# Side-chain requirements of a nanobody against cytokine-like protein 1

The site considered here on cytokine-like protein 1, from Ostariophysi, poses a problem of mixed chemistry. It spans a helix and several loops, where nonpolar side chains lie among charged groups and exposed backbone. A binder has to cover the nonpolar surface without stripping water from polar groups that it cannot pair.

Target sequence: MLRNTLCFLTLVPLVWGQPYPIPPTCYTKVLTMGKEISQRVVEMKTSHDTRSCTHHMPYLNIDVHNACVMHTMNSYMSMLDGLRQRRCGYSRRVQALRGMIRQLYIIMSQRCHGELVFTVDNCAALERRPMGG

Starting nanobody (VHH, 115 residues): QVQLQESGGGLVQPGGSLRLSCAASGSISSIKAMGWYRQPPGKQREWVATIASGGTTKYADSVKGRFAISRDNAKNTVYLQMNDLKPEDTAVYYCNAMERFTESWGQGTQVTVSS

All structures and changes in binding described here are computed predictions, and none has been measured. Residues are numbered sequentially along each chain, without an antibody numbering scheme.

In the starting model, the binder's CDR3 meets target Y27, T28, K35 and D63, CDR1 meets target H65, and CDR2 lies against target V117. Framework residues add contacts around target T25 and E115. Each mutant is built from and compared with the current lead, initially the starting design.

## F101->G + T102->S

The F101->G + T102->S mutant is predicted to bind the target worse. In the current lead's CDR3, F101 hydrogen-bonds through its backbone to target K35, while T102 grazes target Y27, L31 and K35. The mutant has no reliable bound structure. Greater loop flexibility may be responsible, but the two mutations cannot be separated, and neither is kept.

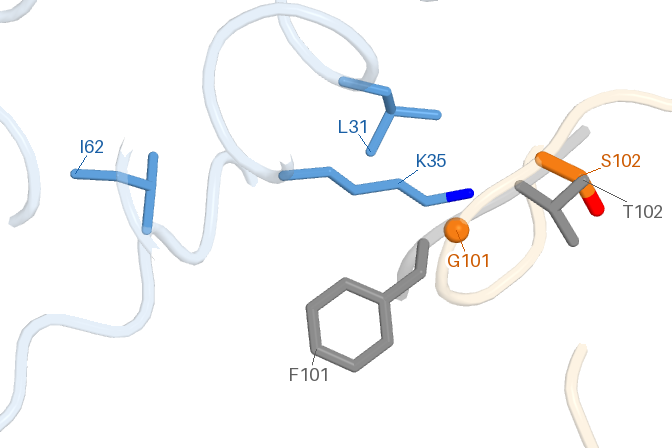
F101->G + T102->S is shown with old side chains in gray, new ones in orange, and target L31, K35 and I62 in blue. Only one of the repeated predictions is pictured each time, with dashes for its possible hydrogen bonds; a bond that most other predictions lack is treated as absent in the text.

## E99->R + F101->L

In the current lead, E99->R + F101->L seems inconsequential for predicted binding. Binder E99 makes a backbone hydrogen bond to target Y27, whereas R99 only brushes target Y27 and H65. L101 preserves the backbone bond to target K35, and binder R45 and E103 gain packing on target T25 and L31, respectively. These gains and losses may cancel, and the lead is unchanged.

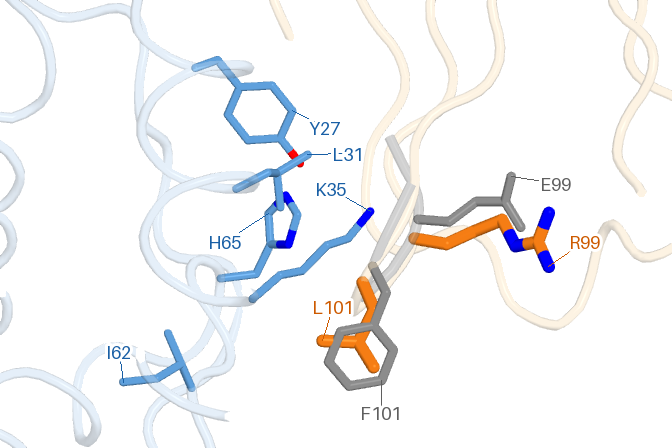
E99->R + F101->L is shown with target Y27, L31, K35, I62 and H65.

## K58->N + F101->W

Set against the current lead, K58->N + F101->W is predicted to outperform it. In CDR2, K58 rests on target V117, while the shorter N58 hydrogen-bonds to the backbone of target G114. W101 keeps the backbone bond to target K35, and its larger ring system reaches target N61, I62 and D63.

The pose shifts, with binder E103 gaining target L31 and binder W105 losing target I22. Either the amide's new bond or the broader aromatic surface could explain the gain. This mutant becomes the current lead.

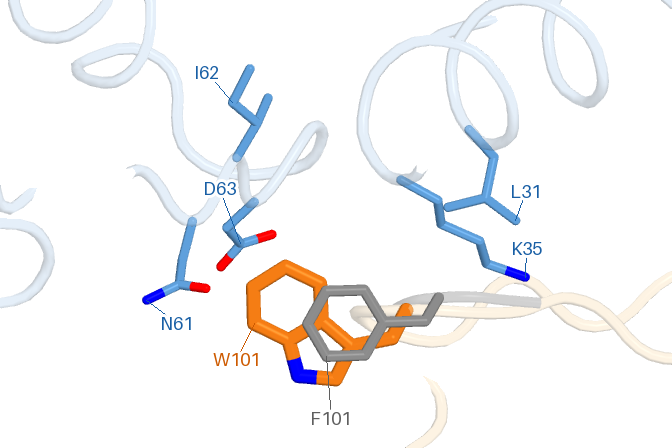
F101->W is shown with target L31, K35, N61, I62 and D63.

## T102->P

The computed effect of T102->P on binding is strongly negative. Binder T102 only skims target Y27, L31 and K35, yet the mutant cannot be placed on the target with confidence. Proline removes a backbone NH and restricts backbone rotation, so it probably distorts CDR3 between W101 and E103, both of which contact the target. T102 stays.

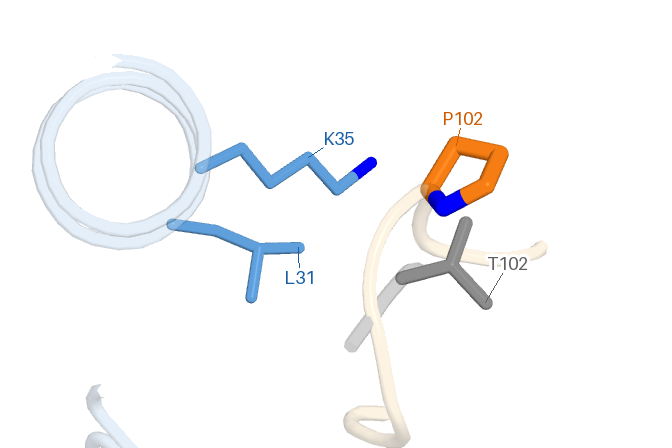
T102->P is overlaid on the earlier design's pose, beside target L31 and K35.

## K32->D + E103->F

The K32->D + E103->F mutant looks like a large step backward in the prediction. Binder K32, in CDR1, lies against target H65, while E103 packs along target Y27, T28 and L31 and hydrogen-bonds to T28. No dependable pose emerges for the mutant. The phenylalanine side chain cannot make that bond, and aspartate may be repelled by nearby target D63. Either could be costly, and both are dropped.

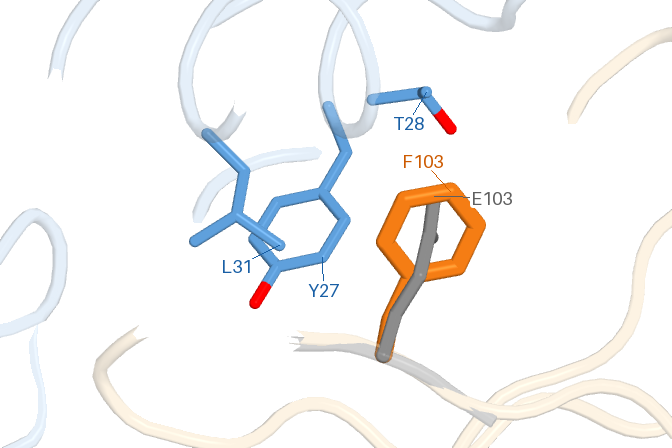
E103->F is overlaid on the earlier design's pose, beside target Y27, T28 and L31.

## N96->V

Modelled in complex with the target, the N96->V mutant is seemingly a weaker binder. N96, at the base of CDR3, has only a glancing contact with target Y27, and valine makes no persistent contact. The losses appear elsewhere: binder E99 loses its backbone bond to target Y27, E103 its packing on that residue, and W101 its packing on target D63. Asparagine may therefore help to position the loop, and it is retained.

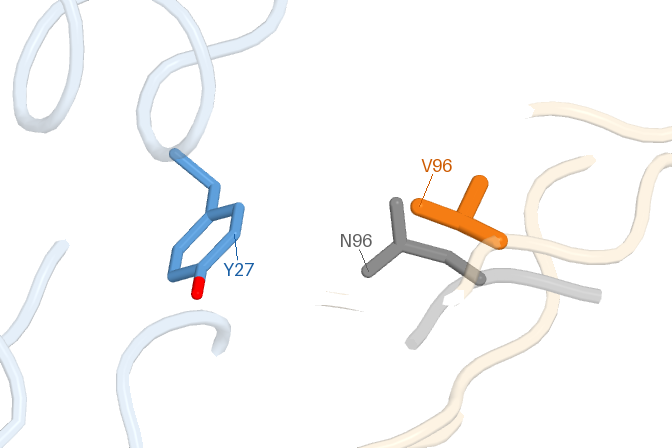
N96->V is shown with target Y27.

## A52->T + T56->R

The A52->T + T56->R mutant is predicted to bind the target better. Both original CDR2 residues rest on target V117. T52 extends that contact to target T119, while R56 hydrogen-bonds to the backbone of target F118 and forms a salt bridge with target D121. A long, cationic hydrogen-bond donor plausibly suits this stretch of backbone and carboxylate, although its contribution is not isolated.

Elsewhere, binder W101 trades packing on target D63 for target K35, and binder E103 leaves target L31. Both mutations pass into the current lead.

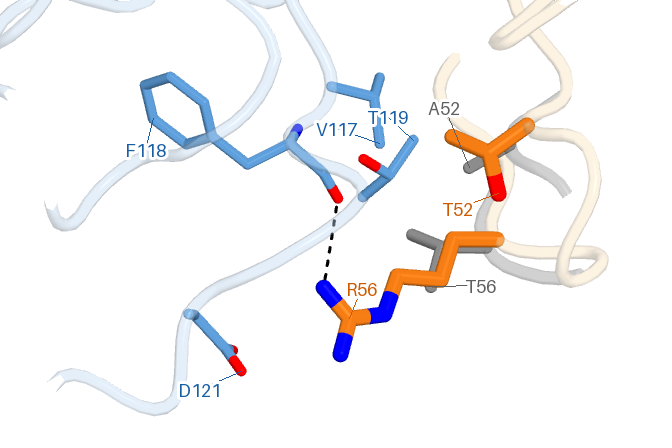
A52->T + T56->R is shown with target V117, F118, T119 and D121.

## R56->E + N96->R

Placed in the current lead, R56->E + N96->R seems unfavorable to predicted binding. Binder E56 loses the hydrogen bond to target F118 and the salt bridge to target D121, whose charge it now shares. R96 engages far more than asparagine does, packing on target T25 and Y27, hydrogen-bonding to target T25 and T28, and pairing with target E115. Binder E103, however, loses its packing on target Y27. The new contacts apparently fail to offset the losses, and neither mutation is kept.

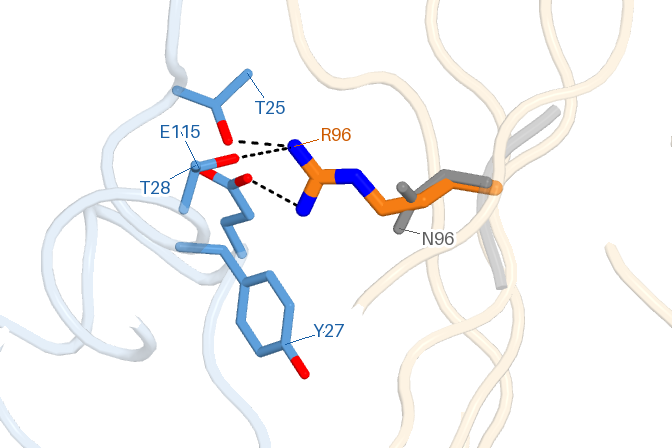
N96->R is shown with target T25, Y27, T28 and E115.

## N96->D + W101->V

Compared with the current lead, N96->D + W101->V is predicted to underperform by a wide margin. Binder W101 covers target K35 and I62, and N96 sits at the edge of target Y27. The mutant finds no convincing binding mode. Valine is probably too small to span the tryptophan's patch, and aspartate may bring negative charge too near target E115. The lead is unchanged.

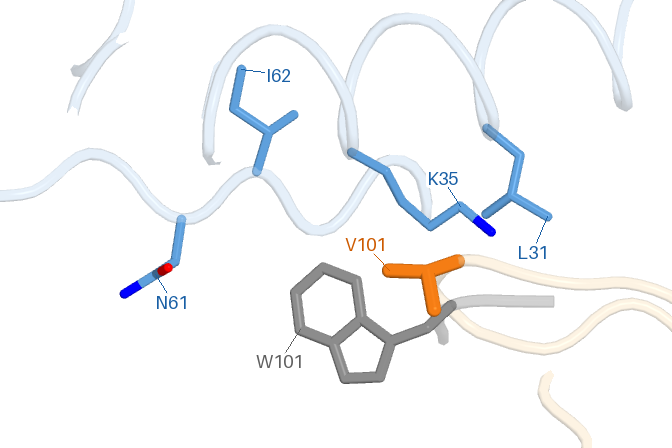
W101->V is overlaid on the earlier design's pose, beside target L31, K35, N61 and I62.

## T52->Y + R100->M

The predicted effect of T52->Y + R100->M on binding is sharply negative. Binder T52 fits against target V117 and T119, and R100 against target D63. The mutant's placement is too uncertain to assign contacts. Tyrosine may crowd the CDR2 interface, while methionine removes a positive charge beside an acidic target residue. Both mutations are discarded.

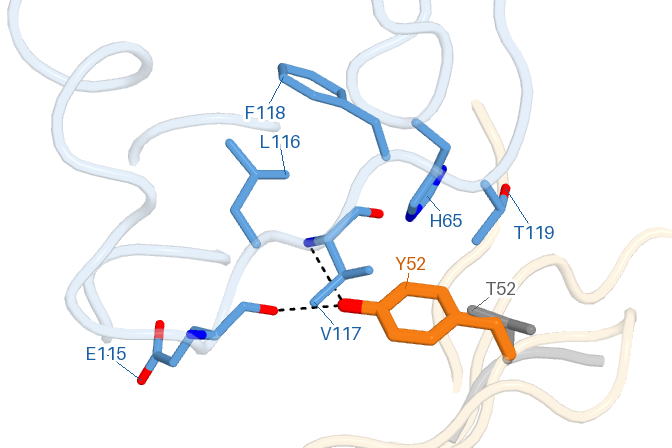
T52->Y is shown with target H65, E115, L116, V117, F118 and T119.

## E99->D + T102->Y

In the model, E99->D + T102->Y looks like a major step backward. Binder E99 bonds through its backbone to target Y27, and T102 lightly touches target Y27 and L31. No trustworthy pose results, and these sparse contacts do not explain so large a loss. An altered CDR3 shape is one possibility. The current lead stands.

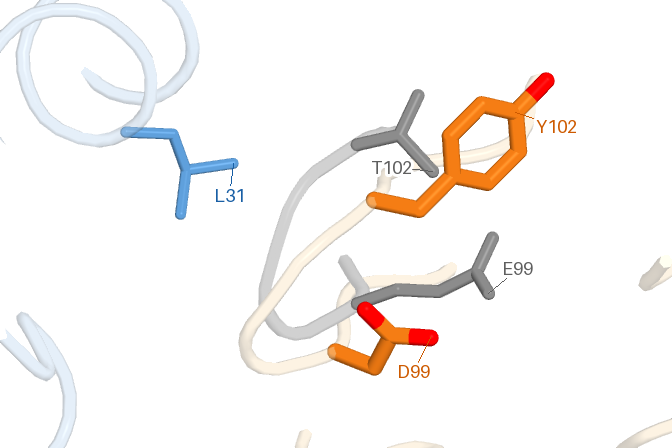
E99->D + T102->Y is shown with target L31.

## T52->S + E103->D

Modelled with the target, T52->S + E103->D appears to be a weaker binder. Each side chain loses a carbon. Binder S52 keeps target V117 but gives up target T119. D103 packs on target Y27 and L31 but lacks glutamate's hydrogen bond and packing with target T28. Binder R56 gains contact with target V117 while approaching the like-charged target R111. Shorter reach at either position may account for the decline, and neither mutation is kept.

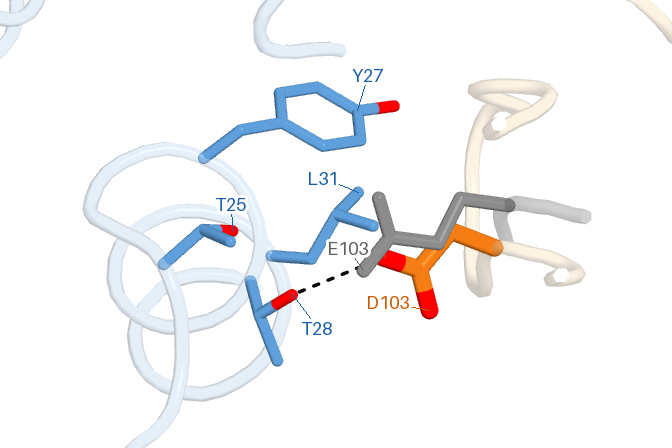
E103->D is shown with target T25, Y27, T28 and L31.

## M98->G

The M98->G mutant is predicted to bind the target far better. Binder M98, in CDR3, packs against target Y27, which glycine scarcely reaches. Binder E99 and E103 also lose their backbone bond and packing, respectively, with that tyrosine. In exchange, W101 gains packing on target S38 and a hydrogen bond to the backbone of target I62, and E103 regains target L31.

Because this mutation acts alone, the gain can be assigned to it. Removing the side chain probably gives CDR3 the room or backbone freedom to settle more favorably along the helix. This mutant becomes the current lead.

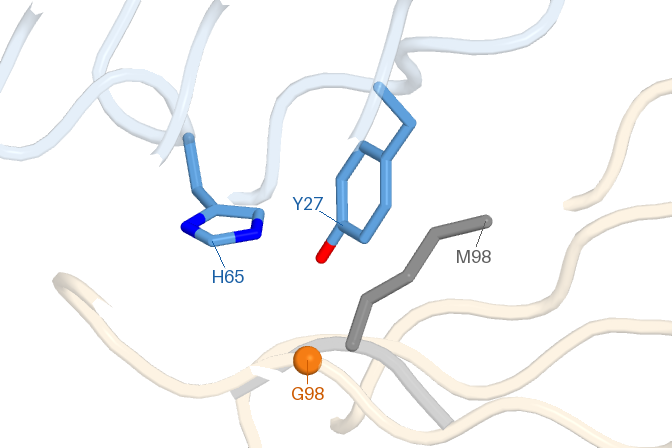
M98->G is shown with target Y27 and H65.

## G98->D + T102->V

In the current lead, G98->D + T102->V seems highly unfavorable to predicted binding. Binder G98 and T102 make only slight contact with target Y27 and L31, respectively, and the mutant yields no well-defined complex. Aspartate adds bulk and charge beside the tyrosine, while valine replaces threonine's hydroxyl with a methyl group. Either might disturb the loop, and both are dropped.

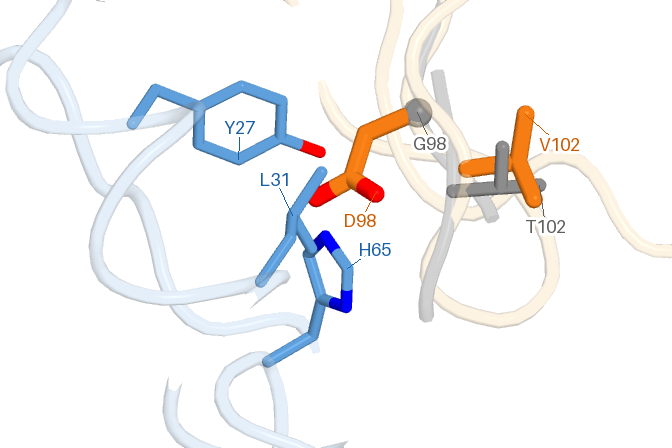
G98->D + T102->V is overlaid on the earlier design's pose, beside target Y27, L31 and H65.

## T52->L + G98->A

Against the current lead, T52->L + G98->A is predicted to fall far short. Binder L52 adds target F118 to threonine's contacts with target V117 and T119, and A98 restores packing on target Y27. Binder R45 and W101 gain target P23 and N61, respectively, but binder T50 loses its hydrogen bond to the backbone of target E115.

The contacts alone do not explain the size of the loss. Leucine may displace CDR2, or even a methyl group at position 98 may undo the benefit of glycine. Neither mutation is kept.

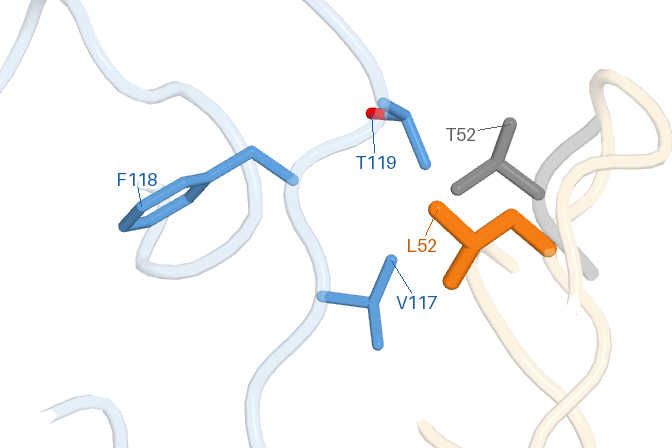
T52->L is shown with target V117, F118 and T119.

## A52->T + T56->R + K58->N + M98->G + F101->W

The best design overall is the lead established by M98->G. It carries these five mutations, has a confidently modelled interface, and is predicted to bind far better than the starting nanobody.

Final sequence: QVQLQESGGGLVQPGGSLRLSCAASGSISSIKAMGWYRQPPGKQREWVATITSGGRTNYADSVKGRFAISRDNAKNTVYLQMNDLKPEDTAVYYCNAGERWTESWGQGTQVTVSS

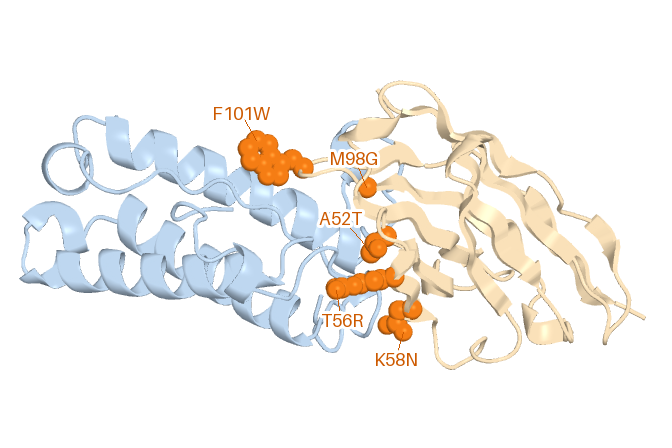
The whole final complex is shown with the target in pale blue, the binder in pale orange, and side chains that differ from the start as orange spheres.

In CDR3, the predictions favor a large aromatic hydrogen-bond donor at position 101, where tryptophan covers target K35 and S38 and bonds to the backbone of target I62. They favor glutamate at 103, long enough to bond to target T28, and glycine at 98. Binder K32 and R100 supply positive charge around target D63, with K32 forming a salt bridge.

In CDR2, the favored set is a compact T52 over target V117 and T119, a long, cationic R56 reaching target D121, and polar side chains at 50, 56 and 58 that bond to the target's backbone. Framework aromatics Y37, W47 and W105 complete the interface around target T25, G114 and E115.

The predictions disfavor proline at binder position 102 and valine at 96, although the original residues hardly touch the target. Less certainly, because the evidence comes from paired mutations, they disfavor bulk at 52, glycine or valine at 101, replacement of E103, and acids at 32, 56, 96 or 98. Overall, they favor well-placed polar partners and room for CDR3 to settle over added packing alone.